# Tuning a minibinder against ribosomal protein bS6

The target is small ribosomal subunit protein bS6: MTHYELLFVIKPTHTQEEIDAHIANVKASIEKDGGVIAATQNMGMRKLAYEVEKHNRGYYTAYYFTAKPATIIEVERLIRINESILKFMTVKYAKKKEIIAWETAVKRLNNPHSAKEEAVAPKVEVAPEATADSEA

The starting design is a minibinder of 79 residues: MEIEDKGDKKIYRIRYNGLVARIVFDKKELILKVYAYKKKEEEKEEEMKPLFEMPMTSYSDDQLAEKARKIAKFLIPPQ

Modelled complex:
Amino acid sequence: MTHYELLFVIKPTHTQEEIDAHIANVKASIEKDGGVIAATQNMGMRKLAYEVEKHNRGYYTAYYFTAKPATIIEVERLIRINESILKFMTVKYAKKKEIIAWETAVKRLNNPHSAKEEAVAPKVEVAPEATADSEA
Amino acid sequence: MEIEDKGDKKIYRIRYNGLVARIVFDKKELILKVYAYKKKEEEKEEEMKPLFEMPMTSYSDDQLAEKARKIAKFLIPPQ
């Protein structure tokens, strides 16, 4: 099992329901062969640095997860053929210091008490900064 | 890649075809703030909001540089 970070951008022309479904499909592809999602960073609709496929915006999501190397290869392959995903970036955390950093980042993302947790719903699905408390 | 160390922050700039990727590591907050803009907009960079942010809770100079290059590749068109 290796530690990964995956950042991906979904086309802005989708409804929120469709965006959520694509996010869930990526999650399912990670989990299919025993990958484990440790944290999710939903960043929301944001600008692109340049126009991609005639879009200047996209929906940014990041997953922090552990998986076998074969799993990430398959996840990246599925993303490349997914027409709803404009761009993605994968970061592998292999060195001991890097894994400690990854674990600390995951802990911070799951428990924003060290930041401003009281006003924020920490298990946010697609709620940028203005999220209230619970979404149940 | 242009590197500037301001003590509390370390700044990486990658320029390509009129675009600038600026990755700012805040050493106190342990966060990467990522900016991307056209070269013409650079004089307004201090007024810009980050495109996105991500935690960077442990770093070496090599680790930061490697991640900055990867983010820049993600932000700007391939060469």

The site spans a target sheet bearing Leu7, Val9, Met43, Tyr60 and Met89, a loop containing Ala49 and Tyr50, and a helical stretch from Glu98 to Leu109. The binder meets it mainly through its fifth strand and its helix.

All structures and effects on binding described here come from computation, not from measurement. Each variant makes swaps in the template, the best binder so far, and is compared with it.

## 1. Met54→Lys, Gln63→Ile and Phe74→Tyr

What happens when the fifth strand gains a charge and two helix residues change?

Result: The swaps are predicted to be strongly deleterious, so the starting design remains the template. There, binder Phe74 nestles among target Leu7, Val9, Tyr60, Lys87, Phe88 and Met89, while Met54 and Gln63 only graze the target. An added hydroxyl may suit that largely nonpolar patch poorly, but the variant cannot be placed reliably, and no swap can be singled out.

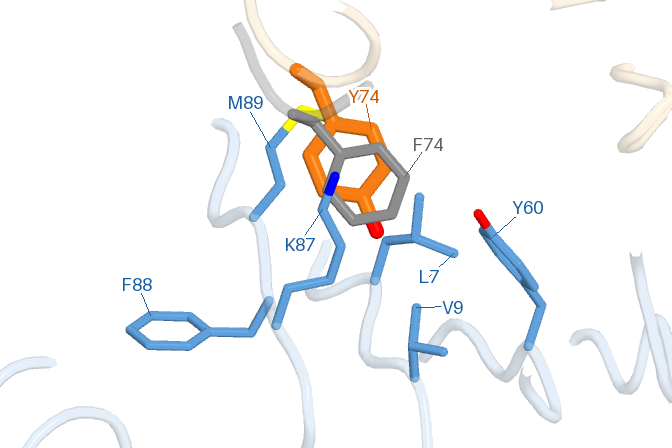
Binder Phe74→Tyr, with the old side chain gray, the new one orange, and target residues including Leu7, Tyr60 and Met89 blue. Dashes in these pictures mark polar contacts in a single prediction; only those that persist from model to model count as bonds in the text.

## 2. Pro50→Glu and Met54→Ile

Do an acidic loop residue and a branched strand residue make a difference?

Result: This pair is predicted to be neutral and is not kept. Binder Glu50, like the proline, only brushes target Arg46. Ile54 retains faint contact with target Glu5, Gln41 and Tyr64, and binder Leu75 settles against target Ala49. A similarly sized nonpolar residue seems acceptable at position 54.

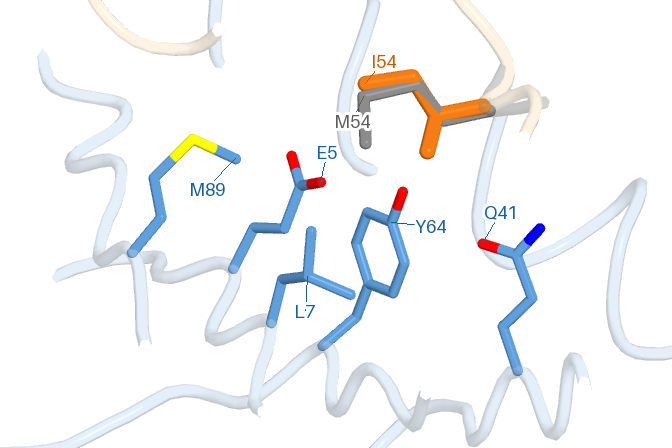
Binder Met54→Ile with target Glu5, Leu7, Gln41, Tyr64 and Met89.

## 3. Ala36→Val, Phe52→Asp and Phe74→Met

What if two aromatic rings are replaced while an alanine grows?

Result: Binding is predicted to diminish sharply, and the template stands. In it, binder Ala36 rests on target Ala49, and Phe52 covers target Leu7, Met43 and Tyr60. Aspartate would be costly to bury there, and methionine may fill the space of Phe74 less well. Without a dependable model of the complex, both explanations remain inferences.

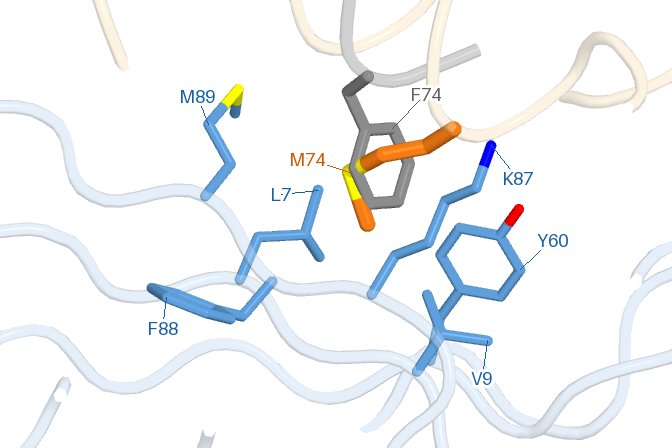
Binder Phe74→Met amid target Leu7, Val9, Tyr60 and Met89.

## 4. Met54→Phe and Lys70→Trp

How do aromatic rings fare in place of two flexible side chains?

Result: They are predicted to be highly deleterious and are dropped. The template's Lys70 lies along target Met89 and hydrogen-bonds to the backbone of target Thr90. The rings may crowd the interface, though no trustworthy bound arrangement emerges to show it.

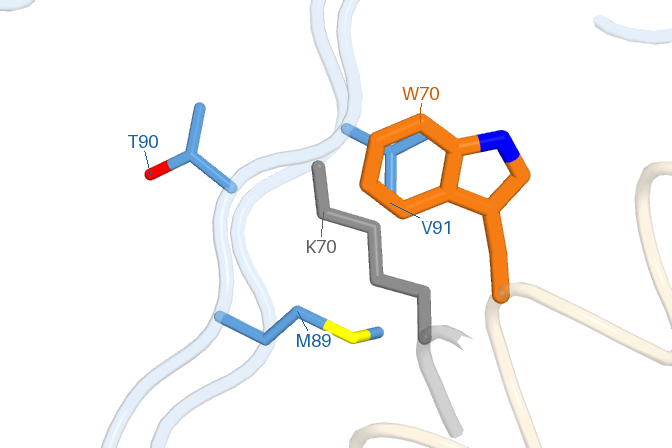
Binder Lys70→Trp beside target Met89, Thr90 and Val91.

## 5. Leu51→Ile and Lys67→His

What follows from moving a branch point and shortening a basic residue?

Result: The variant is predicted to diminish binding and is set aside. Binder Leu51 contacts target Lys47 and makes a backbone hydrogen bond to Arg46; isoleucine meets target Tyr60 instead. Binder Lys67 forms a salt bridge with target Glu5 and a hydrogen bond with Tyr93, whereas histidine just leans on target Val91. Being shorter and mostly uncharged, it is probably a poor partner for the glutamate.

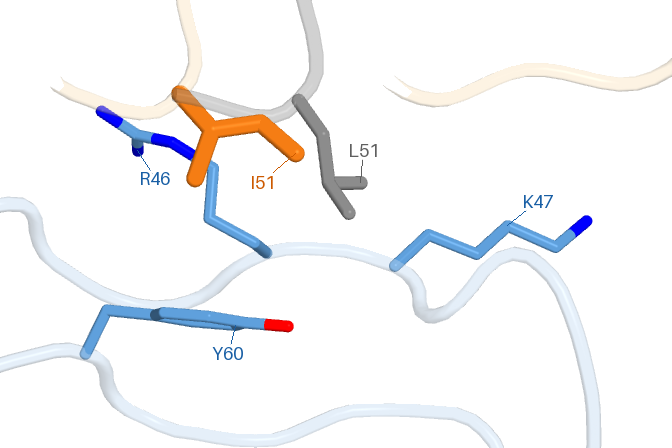
Binder Leu51→Ile with target Arg46, Lys47 and Tyr60.

## 6. Glu29→Leu, Lys70→Met and Leu75→Phe

How does a more hydrophobic binder perform?

Result: The combination is predicted to be deleterious, leaving the template unchanged. Binder Phe75 reaches target Leu7 and Met89, but Met70 gives up the lysine's contacts and the binder shifts. Backbone hydrogen bonds to target Arg108 and Arg46 disappear, which may outweigh the new packing.

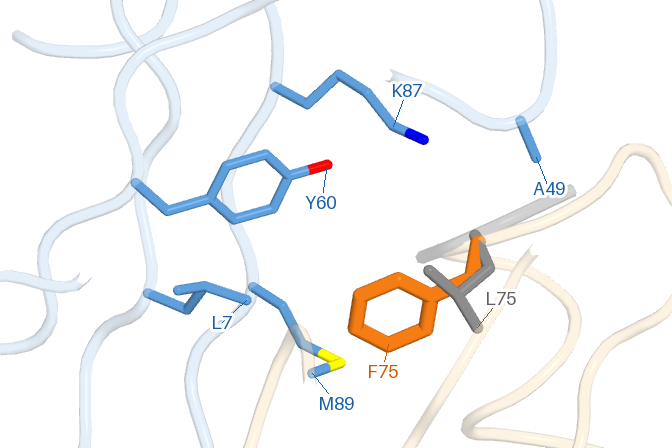
Binder Leu75→Phe with target Leu7, Ala49, Tyr60, Lys87 and Met89.

## 7. Leu51→Gln and Met54→Asp

What does a more polar fifth strand do?

Result: It is predicted to diminish binding, and neither swap is retained. Binder Gln51 hydrogen-bonds to target Tyr60 and the Lys47 backbone, replacing the leucine's contacts. Asp54, however, puts a negative charge near target Glu5, and binder Glu53 loses its backbone bond to target Gln41. Repulsion and lost backbone bonding are plausible causes.

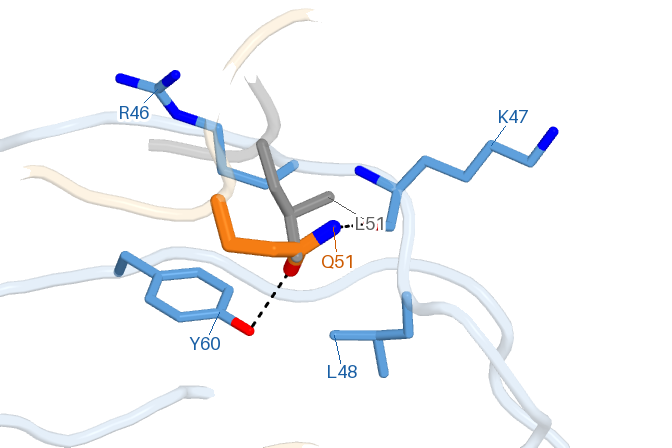
Binder Leu51→Gln near target Arg46, Lys47, Leu48 and Tyr60.

## 8. Leu51→Tyr and Lys70→Val

What comes of a larger strand residue and a smaller helix residue?

Result: A strongly deleterious effect is predicted, so the template stays. The variant's position on the target is uncertain. Tyrosine might fit badly where leucine meets target Lys47, while valine, a poor helix former, cannot reproduce the lysine's hydrogen bond to target Thr90.

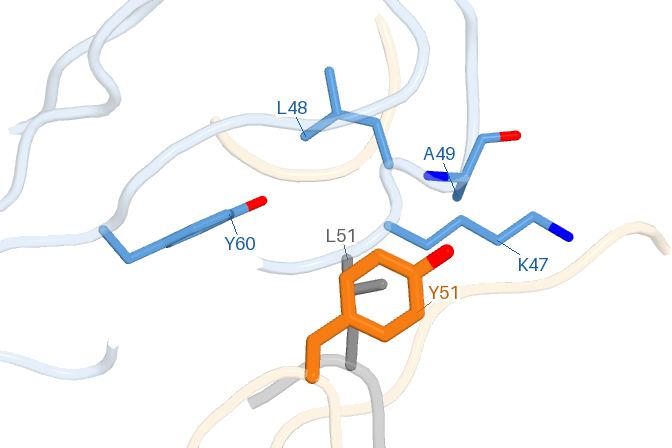
Binder Leu51→Tyr with target Lys47, Leu48, Ala49 and Tyr60.

## 9. Leu51→Ala and Phe52→Val

What is the effect of trimming neighboring strand residues?

Result: The trimming is predicted to be deleterious and is not adopted. Binder Val52 still reaches target Leu7 and Tyr60 but no longer Met43, and Ala51 only skims target Arg46. The binder moves, with its Pro50 taking over the backbone bond to Arg46. The smaller side chains probably cover the sheet less fully.

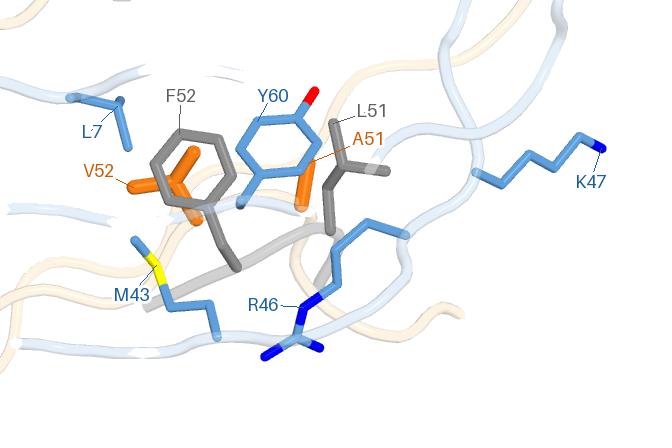
Binder Phe52→Val and Leu51→Ala with target Leu7, Met43, Arg46, Lys47 and Tyr60.

## 10. Arg13→Lys and Ile31→Leu

Do two conservative swaps in the second and fourth strands matter?

Result: Together they are predicted to boost binding, and this variant becomes the template. Binder position 13 has no lasting target contact, and position 31 only grazes target Arg108, before and after. Elsewhere, binder Tyr59 replaces Ser58 against target Ala101, and Ile76 gains a backbone hydrogen bond to target Lys87. The benefit may therefore be indirect.

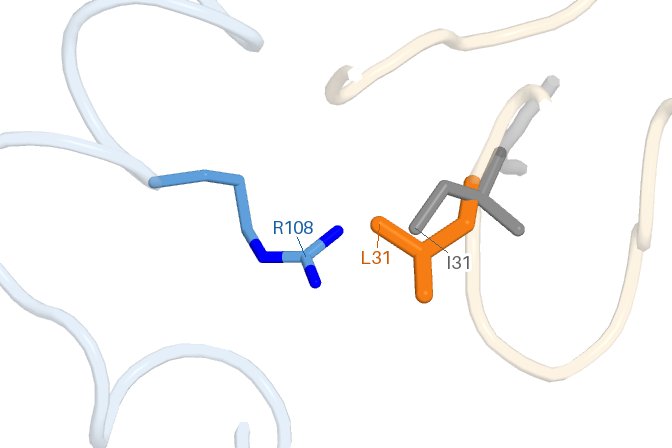
Binder Ile31→Leu beside target Arg108.

## 11. Gln63→His and Leu75→Tyr

How does the helix respond to two new rings?

Result: The pair is predicted to diminish binding greatly and is discarded. In the current template, binder Gln63 sits against target Glu98, and Leu75 against target Ala49. The rings may not fit those spaces, but the modelled complex is too uncertain to tell.

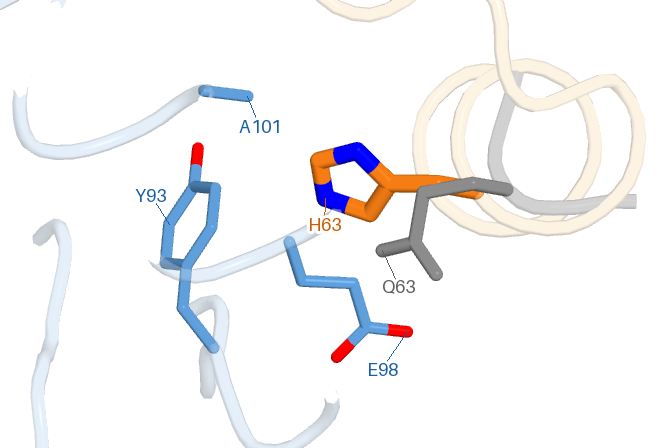
Binder Gln63→His with target Tyr93, Glu98 and Ala101.

## 12. Leu30→Asn and Pro77→Gly

What if a strand residue turns polar and a loop loses a proline?

Result: These swaps are predicted to be beneficial, and both enter the template. Binder Asn30 preserves the hydrogen bond to target Arg108, which uses the binder's backbone. Gly77 touches target Tyr50 more lightly than proline does, while binder Ala36 and Ile76 lose their contacts with target Ala49 and Lys87, respectively. The contacts do not explain the gain.

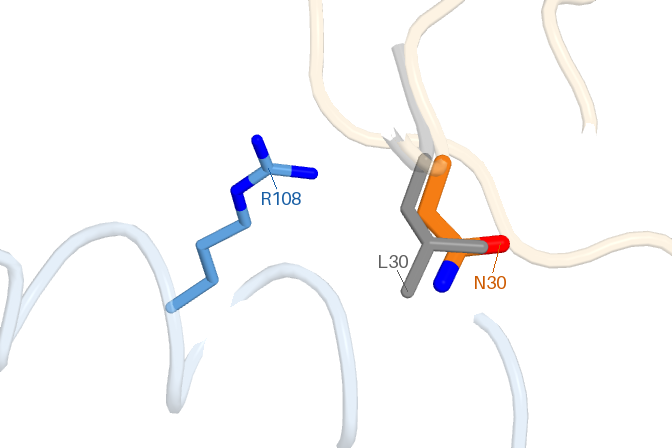
Binder Leu30→Asn next to target Arg108.

## 13. Tyr35→Phe and Thr57→Pro

What happens on removing a tyrosine's hydroxyl and stiffening a loop?

Result: The variant is predicted to be severely deleterious and goes no further. Binder Pro57 keeps the threonine's contact with target Thr104 and adds Ala105, while position 35 has no stable contact in either form. Nothing here accounts for the loss, which might arise within the binder's own fold.

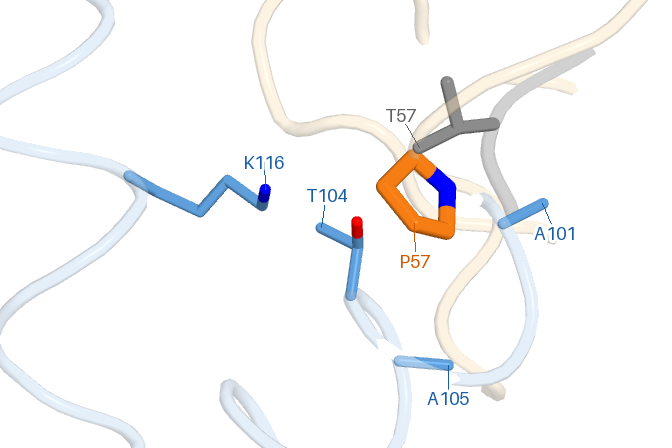
Binder Thr57→Pro with target Ala101, Thr104 and Ala105.

## 14. Thr57→Tyr, Leu75→Val and Pro78→Tyr

How do two loop tyrosines and a helix valine compare with the template?

Result: Their net effect is predicted to be neutral, so the template holds. Binder Tyr57 extends beyond target Thr104 to Ala101, Ala105 and Arg108, hydrogen-bonding to the arginine. Val75 remains marginal to the interface, and Tyr78 finds no steady partner. Added contacts need not improve a design.

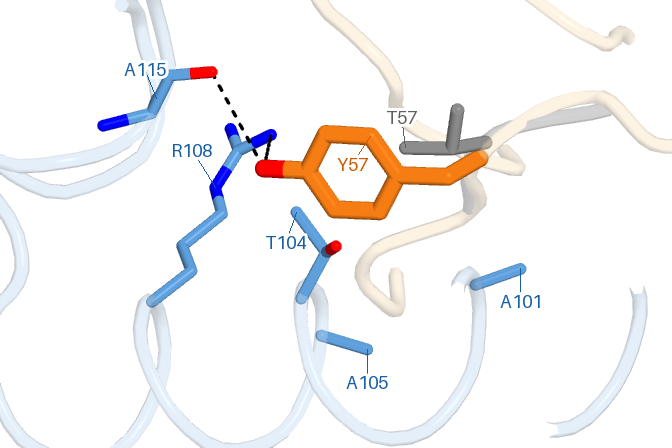
Binder Thr57→Tyr with target Ala101, Thr104, Ala105 and Arg108.

## 15. Tyr35→Phe and Met54→Lys

What do these previously tried swaps do as a pair?

Result: They are predicted to diminish binding steeply and are rejected. Binder Lys54 forms a salt bridge with target Glu5, which methionine only brushes, and Phe35 again has no stable contact. Partly burying a charge may cost more than the bridge returns. However, Tyr35→Phe also appears in variant 13, so either swap could be responsible.

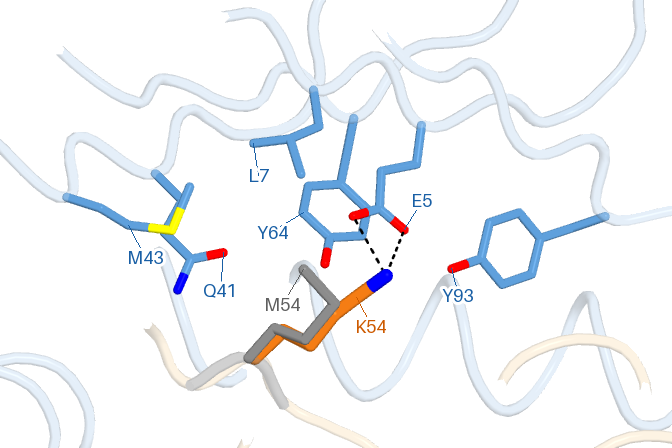
Binder Met54→Lys among target Glu5, Leu7, Gln41, Met43 and Tyr64.

## 16. Tyr16→Lys, Val24→Ile and Ser60→Asp

What comes of changing three residues that lack steady target contacts?

Result: The trio is predicted to boost binding and is carried forward. None of the new side chains engages the target consistently. Yet binder Ala36 regains target Ala49, and Met54 lies more snugly against target Glu5 and Met43, suggesting a subtle adjustment in how the binder sits.

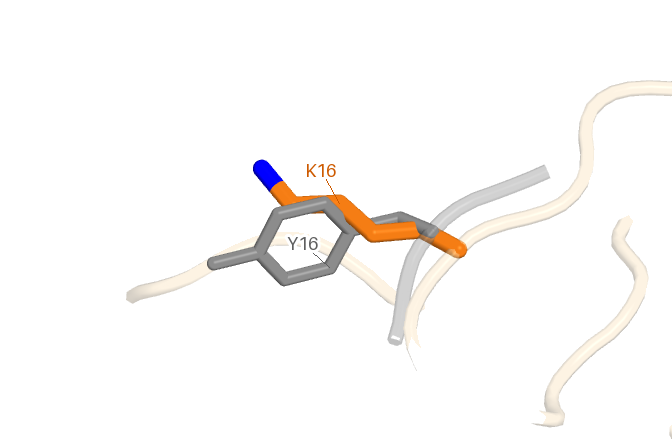
Binder Tyr16→Lys, with no target residue near enough to be drawn.

## Which design comes out best?

Variant 16 does, combining its own swaps with those of variants 10 and 12: MEIEDKGDKKIYKIRKNGLVARIIFDKKENLLKVYAYKKKEEEKEEEMKPLFEMPMTSYDDDQLAEKARKIAKFLIGPQ

It is predicted to bind far better than the starting design, and its interface is modelled with confidence.

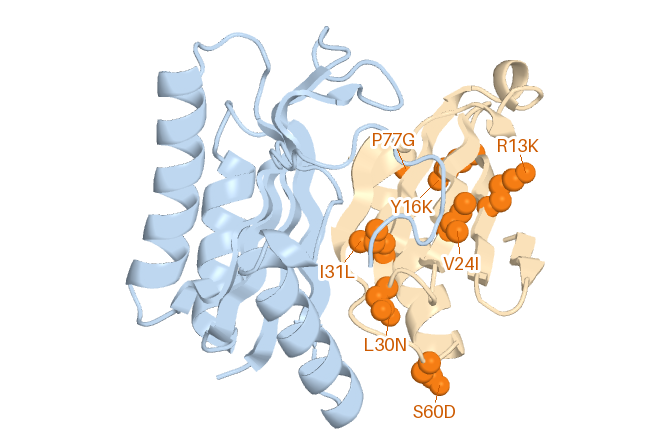
The final complex, with the target pale blue, the binder pale orange and side chains that differ from the start as orange spheres.

## What does this target want from a binder?

The predictions favor a nonpolar center: binder Phe52 and Phe74 over the target sheet around Leu7 and Tyr60, with binder Ile71 against target Met89. They also favor leucine at binder position 51, methionine or isoleucine at 54, and Lys67 paired with target Glu5 and Tyr93.

Around that center, binder Pro55 and Tyr59 rest on the target helix. Backbone hydrogen bonds tie binder positions 29 and 30 to target Arg108, 51 to Arg46, 53 to Gln41, and 74 and 75 to Lys87.

The predictions disfavor variants that replace binder Leu51, Phe52, Gln63, Lys67, Lys70 or Phe74, put a charge or ring at 54, or include Tyr35→Phe. Because the swaps come in groups, individual blame is uncertain. The predicted gains all come from leaving the center intact and changing residues at its rim or outside the interface.